Substitutions in an antibody Fv modelled against an RNA-binding S4 domain-containing protein

The target is an RNA-binding S4 domain-containing protein from an Acholeplasmataceae bacterium.

Target sequence: MKTTINIDTAYIKLGQFLKYARITDDGAAAKRFLAENPVLVDGVPESRRGRKLYPGMEITVADGVYVIGKS

Starting Fv, numbered sequentially along each chain: VH: QVQLQESGAELMKPGASVKLSCKTSGYNFTLFSMEWLKQRPGHGLEWVGEIRPKDGETKYNEKFKGRATFTADTSSNMAYMQLSSLTTEDSAIYYCARILGSTLKSILYWGQGTSVTVSS VL: DIVMTQSPSSLSVSAGEKVTLSCKSSQSLVNPKRPNLGVAWYQQKPGQAPKLLIYGNSFRFSGVPDRFTGSGSGTDFTLTISSVQAEDLAVYYCQNILSDTLTFGAGTKLELK

Folding the sequences together gives this model.
């Protein structure tokens, strides 16, 4: 099941996405999480918390699949 | 650091039940499913099943259905596997393992393994 | 269930040699929406739990040496070790990562001559 995360900006950075989706509590936790847990953006591994996520992109992380939506 | 610490070796008689534990640390226990695997000497790895700690949802390999029971305690970050009606074919090393995610079931972290020996 | 077949069952090589381990699935592991998510590869040394080497056919997990390369798609997958070192002596397993049931190959044992 895919979860849509709607944003009202042009993009959201991966680190902020992890916080917004309640996968991590803050930016330091996002850095550690990405170091220890592979995350896929449109099926490709991503480890940079500064990676920009645009509407339509799919993020696979933990037990979830997320799609960036537009508010 | 992600760690999965399994309980100690078990010596069992046929027909008994055993309960294995897996203590997790270093990650949010409720975000990832926990897998249980069996490995016998000279055999490969065999999936026993999985539990989702968030809501307790379980899936079992048909070969173990009815004999294996998984539970999870999110307050203590512990996962458990109980295996009943033991036979000598249940003698194996059992691993708890955390997958990368429910849609991509690569196993990222493994416990150290618990040896179960069933003998008459 | 998808059957994963590994070959050879064992292999004896000299240090520095290139080796290629084969893993074949009974069904295609191509998902049109996620084309690079078929298999994972694990290394297991005696007395230790398996360790993840490769996921998604070809993605090296963090810290895995460059000499390990995963490739293939569909039903045919390979793990290549470009120059075998003594520390690579282990059993290697492939795993289907697309189905709800985790299925593994029987393993390939790598030994030094």
């Amino acid at each position: 099941m895919k979860t849509t995360i709607n944003i009202d900006t042009a993009y959201i950075k991966l680190g902020q996405f992890l916080k917004y989706a309640r996968i991590t509590d803050d930016g330091a936790a996002a850095k550690r999480f990405l170091a220890e847990n592979p995350v896929l953006v449109d099926g490709v591994p991503e480890s940079r918390r500064g990676r920009k996520l645009y509407p339509g992109m799919e993020i696979t992380v933990a037990d979830g699949v997320y799609v960036i939506g537009k508010s | 650091q992600v760690q999965l610490q399994e309980s100690g070796a078990e010596l069992m008689k046929p027909g008994a039940s055993v309960k294995l534990s897996c203590k997790t640390s270093g990650y949010n226990f409720t975000l990832f499913s926990m897998e249980w695997l069996k490995q016998r000497p000279g055999h490969g790895l065999e999936w026993v099943g999985e539990i989702r700690p968030k809501d307790g949802e379980t899936k079992y390999n048909e070969k173990f259905k009815g004999r294996a029971t998984f539970t999870a305690d999110t307050s203590s970050n512990m996962a458990y596997m109980q295996l009943s009606s033991l036979t000598t074919e249940d003698s194996a090393i059992y691993y708890c393992a955390r997958i990368l995610g429910s849609t991509l079931k690569s196993i990222l972290y493994w416990g150290q393994g618990t040896s179960v020996t069933v003998s008459s | 269930d998808i059957v994963m077949t590994q070959s050879p069952s064992s292999l004896s090589v000299s240090a520095g040699e290139k080796v290629t381990l084969s893993c074949k699935s009974s069904q295609s592991l191509v998902n049109p929406k996620r084309p690079n998510l078929g298999v994972a590869w694990y290394q297991q040394k005696p007395g230790q739990a398996p360790k993840l080497l490769i996921y998604g056919n070809s993605f090296r997990f963090s810290g895995v040496p460059d000499r390990f390369t995963g490739s293939g798609s569909g039903t045919d997958f390979t793990l290549t070790i470009s120059s075998v070192q003594a520390e690579d002596l282990a059993v290697y397993y492939c795993q289907n990562i697309l189905s709800d049931t985790l299925t593994f190959g029987a393993g390939t044992k790598l030994e030094l001559k």

All structures and binding effects described here are inferred by computation, not observed in experiments.

The first variant is VH L31N + VH T103F + VL Y55L. In the starting design, which serves as the template, VH L31 rests against target I23 and shares a backbone hydrogen bond with target D63. VH T103 touches target V65, and the framework residue VL Y55 lies against target P38 and P45. With these substitutions, the binder is predicted to bind much less readily. The variant cannot be placed reliably, so its contacts are unknown. Lost nonpolar contact or crowding by the phenylalanine could be responsible, and the template is kept.

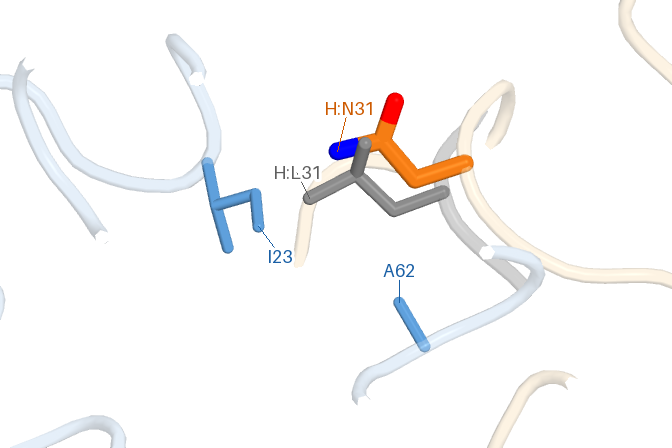
VH L31N superimposed on the template's pose near target I23 and A62, with the old side chain gray, the new one orange and target residues blue. Only one of the repeated predictions is pictured each time, with dashes for its possible hydrogen bonds; the text counts only contacts that most of the models share.

VH S102A removes a hydroxyl in CDR-H3, where the serine touches target D63 and forms hydrogen bonds involving both residues' backbones. In models of the complex, this variant binds about as favorably as the template. Alanine still touches D63 and makes a backbone hydrogen bond with target A62, which suggests that the hydroxyl is dispensable. The substitution is not carried forward.

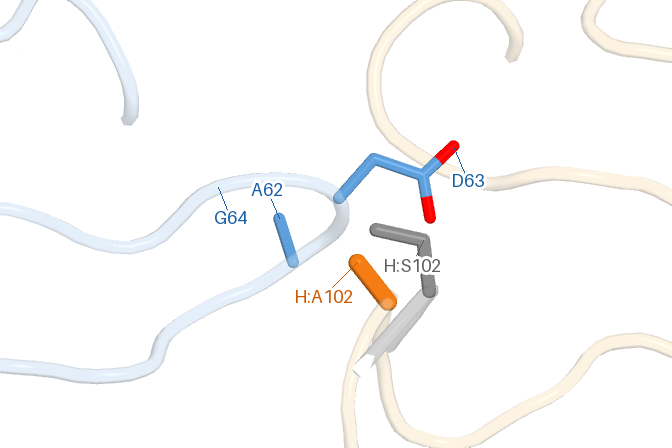
VH S102A beside target A62, D63 and G64.

In VH G26Q + VH F32M + VL F59H, the original VH G26 only grazes target E36, while VH F32 sits against target F33 and A62, and VL F59 against target P45. The combination is a predicted loss for binding, and the template stays. No dependable pose emerges. Exchanging two phenylalanines for a flexible chain and a more polar ring may weaken the nonpolar contacts, but the substitutions cannot be judged separately.

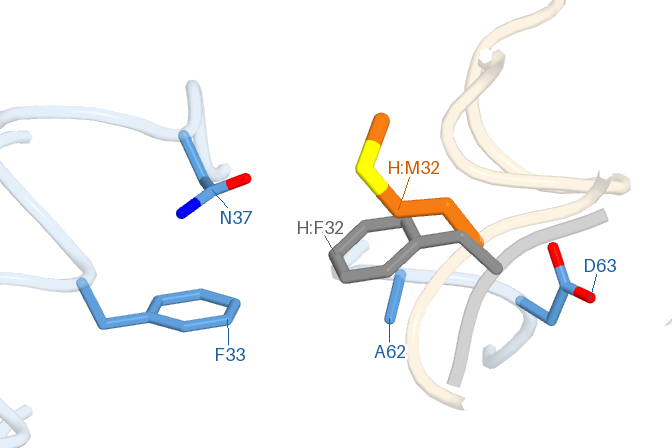
VH F32M superimposed on the template's pose, with target F33, N37, A62 and D63.

VH L100V shortens a CDR-H3 side chain that contacts target P38. The computed effect on binding is roughly neutral. Valine keeps the proline contact, and VH L108 gains one with target N37. A smaller aliphatic group seems sufficient here, though the template retains leucine.

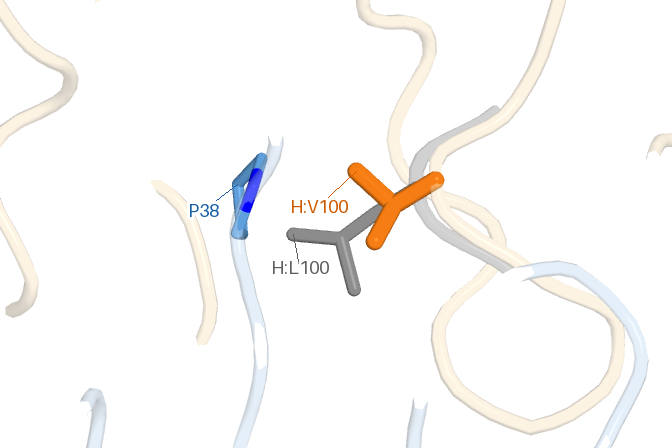
VH L100V next to target P38.

The next variant is VH S33L + VH Y109F + VL F61Y. VH S33 hydrogen bonds to target D63 through side chain and backbone, VH Y109 hydrogen bonds to the backbone of target E36, and VL F61 leans on target P38. The binder is now predicted to bind more readily, and this variant becomes the template. VL Y61 keeps the P38 contact and adds a hydrogen bond to the E36 backbone, whereas VH L33 and VH F109 lose their hydrogen bonds and only brush the target. The bond to E36 thus passes from VH to VL. The new tyrosine is a plausible contributor, but the contacts do not fully explain a net gain.

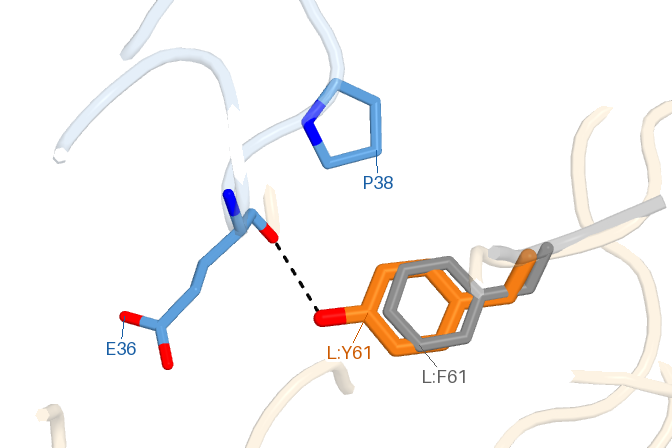
VL F61Y with target E36 and P38.

VH R98S replaces the arginine at the base of CDR-H3, which hydrogen bonds to target N37. Modelled in complex with the target, the variant binds far less favorably than the template and is discarded. Its pose is uncertain, but this single substitution shows that the prediction depends heavily on the position. Serine is probably too short to reach N37, and the arginine may also support the shape of the loop.

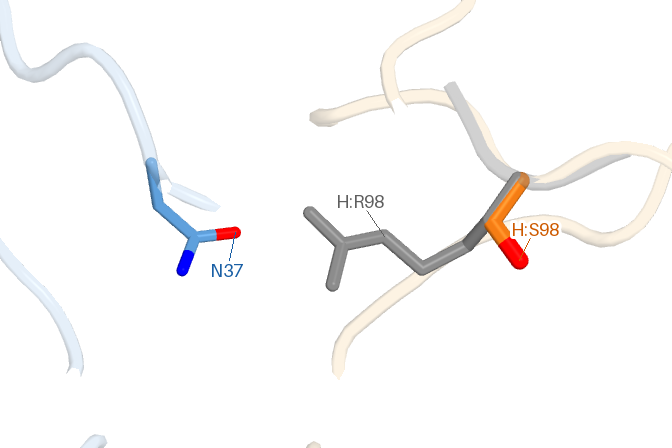
VH R98S superimposed on the template's pose near target N37.

VH F32L + VH L33K + VH L108Y alters CDR-H1 and CDR-H3. VH F32 contacts target F33 and A62, VH L33 skims target D63, and VH L108 meets target P38 in this template. The set is a large predicted loss for binding and is dropped. No trustworthy placement is found, even with a lysine introduced near the acidic D63. Both variants that remove the VH F32 ring have fared poorly, which hints that it matters, although each carries other substitutions.

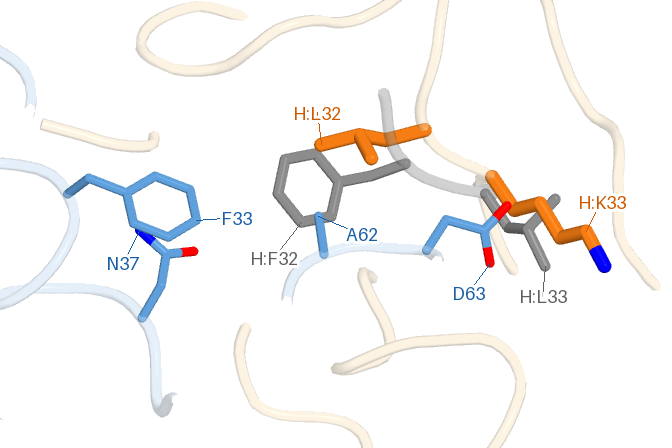
VH F32L + VH L33K with target F33, N37, A62 and D63.

VL R34Y changes a CDR-L1 arginine that forms a salt bridge with target E58, hydrogen bonds to target T60 and touches target G43. The predicted effect is favorable for binding, and the variant becomes the template. Tyrosine hydrogen bonds to E58 and lies against target D42 and G43. VL K33 also comes into contact with E58, while VH S102 loses its close fit against target D63. The ring probably covers the surface around G43 well while its hydroxyl still satisfies the carboxylate, so a positive charge at this position appears unnecessary.

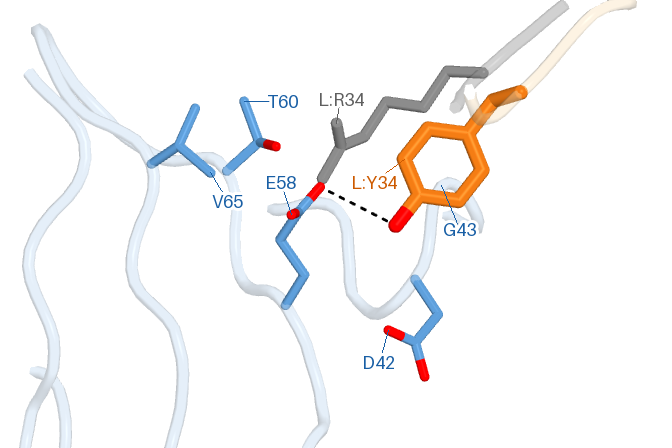
VL R34Y among target D42, G43, E58, T60 and V65.

In VH G101R + VL Y34F + VL Y55R, the outgoing VH G101 is marginally in contact with target A62. VL Y34 makes the contacts just described, and VL Y55 covers target P38 and P45. The binder is expected to bind much less readily with these substitutions, so the template stands. There is no reliable pose to inspect. Phenylalanine cannot hydrogen bond to target E58, one arginine puts charge against the prolines, and the other adds considerable bulk in place of glycine. Any of these could contribute.

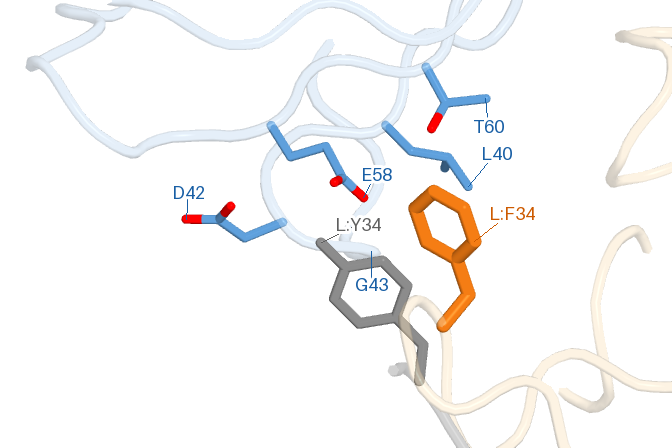
VL Y34F superimposed on the template's pose, with target L40, D42, G43, E58 and T60.

VL Y34V + VL Y55W + VL S62G changes the same two tyrosines, along with a CDR-L2 serine at the edge of target A35. In the modelled complex, this variant binds less favorably than the template and is not kept. VL W55 retains both proline contacts and reaches target L40. VL V34 also touches L40 but gives up target D42, G43 and E58, and VL G62 makes no lasting contact. Elsewhere, VL K33 leaves E58, VH T103 leaves target V65, and VH L31 loses its backbone bond to target D63. The added nonpolar contact at L40 apparently fails to offset these scattered losses.

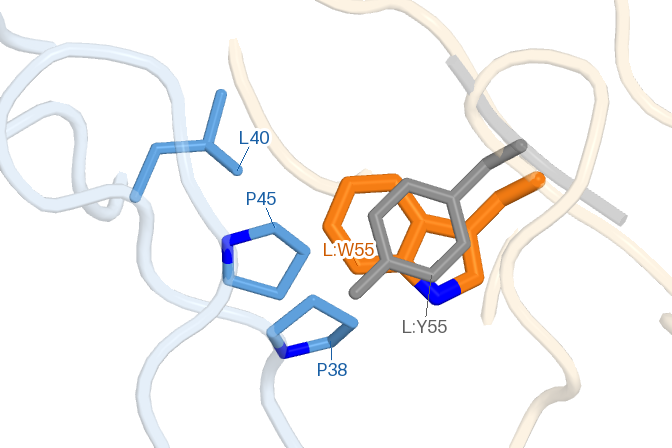
VL Y55W with target P38, L40 and P45.

VH S102A is tried again in the current template, where the serine hydrogen bonds to target D63. The substitution is predicted to be about binding-neutral, and serine stays. As before, alanine touches D63 and forms a backbone bond with target A62. Agreement between two backgrounds suggests that backbone contact can stand in for the hydroxyl.

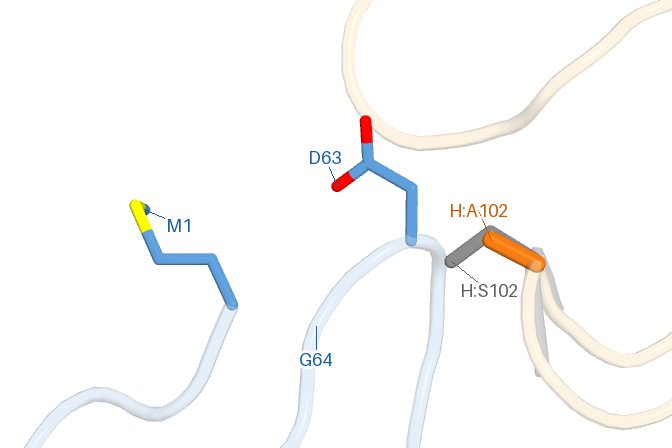
VH S102A with target M1, D63 and G64.

The next combination is VH K54R + VH G101N + VH F109Y. VH K54, in CDR-H2, has no persistent contact, VH G101 just reaches target A62, and VH F109 rests on target E36. The computed effect is favorable for binding, and the variant becomes the template. VH R54 forms a salt bridge with target D63, VH N101 fits along target T60, V61 and A62, and the restored VH Y109 hydrogen bonds to E36. CDR-H3 also adjusts: VH S102 trades its hydrogen bond with D63 for close contact there and a backbone bond with A62, VH T103 moves from target V65 to L40, and VH L108 leaves target P38. Each substitution adds a plausible interaction, so none can take sole credit.

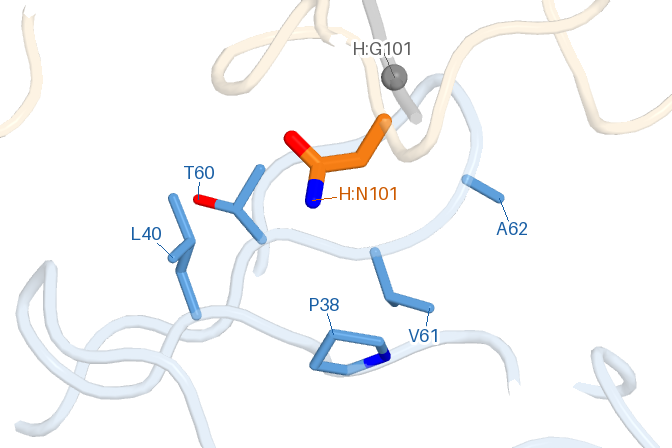
VH G101N with target P38, L40, T60, V61 and A62.

VL F59Y adds a hydroxyl to the CDR-L2 ring that lies on target P45. The binder is predicted to bind about as before. Tyrosine keeps that contact and finds no hydrogen bond partner on the target, so the ring probably does the work. The template keeps phenylalanine.

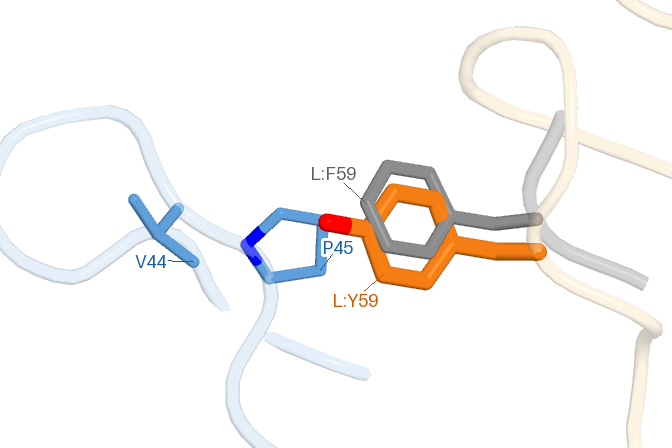
VL F59Y beside target V44 and P45.

VH L31Y enlarges the residue that touches target I23 and shares a backbone bond with target D63. In models of the complex, the variant binds about as favorably as the template, which is retained. Tyrosine preserves both interactions and extends to target R22. There seems to be room for a ring, but little reward for it.

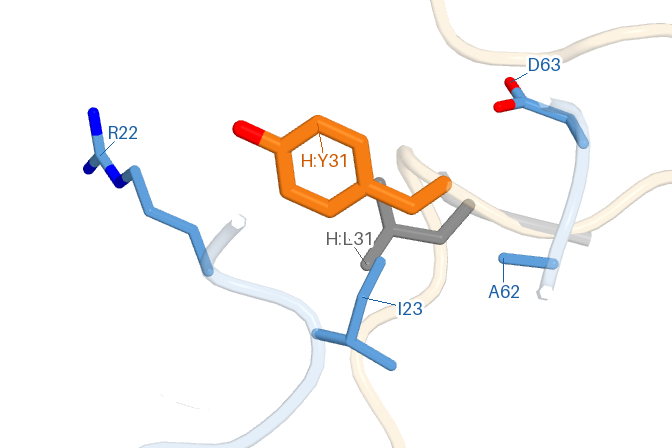
VH L31Y with target R22, I23, A62 and D63.

VH L100I changes the branching of the side chain against target P38. It is computed to be essentially binding-neutral and is not adopted. Isoleucine holds the same contact, as valine did, suggesting that the site accepts several aliphatic shapes.

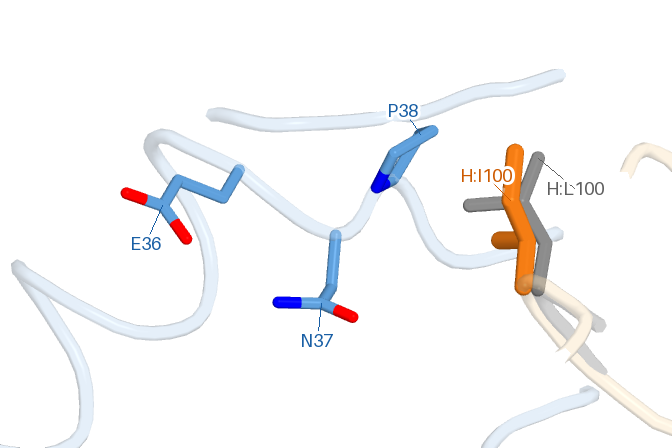
VH L100I near target E36, N37 and P38.

VL L98Y replaces a CDR-L3 leucine that has no stable contact with the target. The predicted effect on binding is about neutral, and the template is unchanged. Tyrosine makes no stable contact either, probably because the position is too far away.

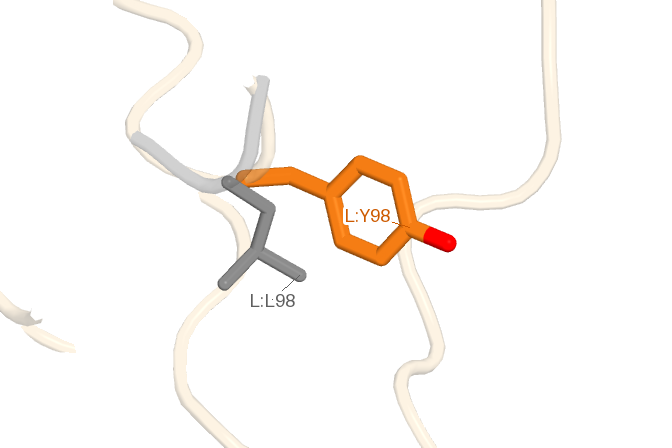
VL L98Y, with no target residue close enough to be drawn.

The best design overall is the template established by VH K54R + VH G101N + VH F109Y. It differs from the start by VH S33L + VH K54R + VH G101N + VL R34Y + VL F61Y, since VH 109 has returned to tyrosine. Its predicted binding is far better than that of the start, with moderate confidence in the modelled interface.

Final sequence: VH: QVQLQESGAELMKPGASVKLSCKTSGYNFTLFLMEWLKQRPGHGLEWVGEIRPRDGETKYNEKFKGRATFTADTSSNMAYMQLSSLTTEDSAIYYCARILNSTLKSILYWGQGTSVTVSS VL: DIVMTQSPSSLSVSAGEKVTLSCKSSQSLVNPKYPNLGVAWYQQKPGQAPKLLIYGNSFRYSGVPDRFTGSGSGTDFTLTISSVQAEDLAVYYCQNILSDTLTFGAGTKLELK

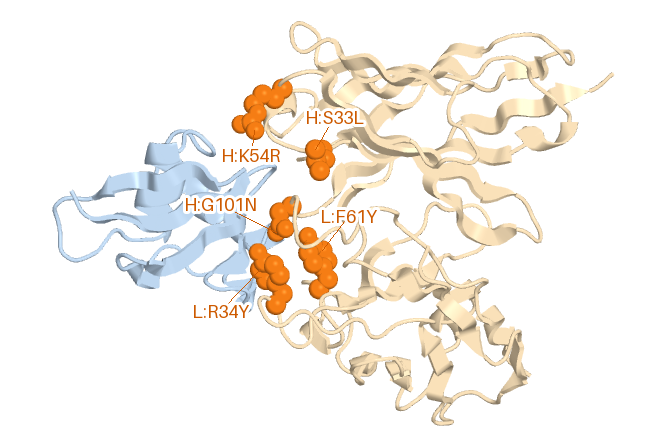
The whole final complex, with the target pale blue, the binder pale orange and side chains that differ from the start as orange spheres.

For this target, the predictions favor a nonpolar center with well-matched polar contacts around it. Target P38, L40 and P45 are covered by aliphatic residues at VH 100, VH 104 and VL 37 and by aromatic rings at VL 55 and VL 59, while VH F32 meets target F33 and A62. The clearest single-substitution evidence supports arginine at VH 98 for target N37 and tyrosine at VL 34 for target G43 and E58, where VL K33 adds a salt bridge. Evidence from combinations supports tyrosines at VL 61 and VH 109 for target E36, arginine at VH 54 for target D63, and asparagine at VH 101 along target T60 to A62.

The models tolerate leucine or tyrosine at VH 31, leucine, valine or isoleucine at VH 100, serine or alanine at VH 102, and phenylalanine or tyrosine at VL 59. They argue most directly against shortening VH R98 to serine. Replacing VH F32, VL Y34 or VL Y55 also looks risky, since every variant that does so has weaker predicted binding, though always with other substitutions present.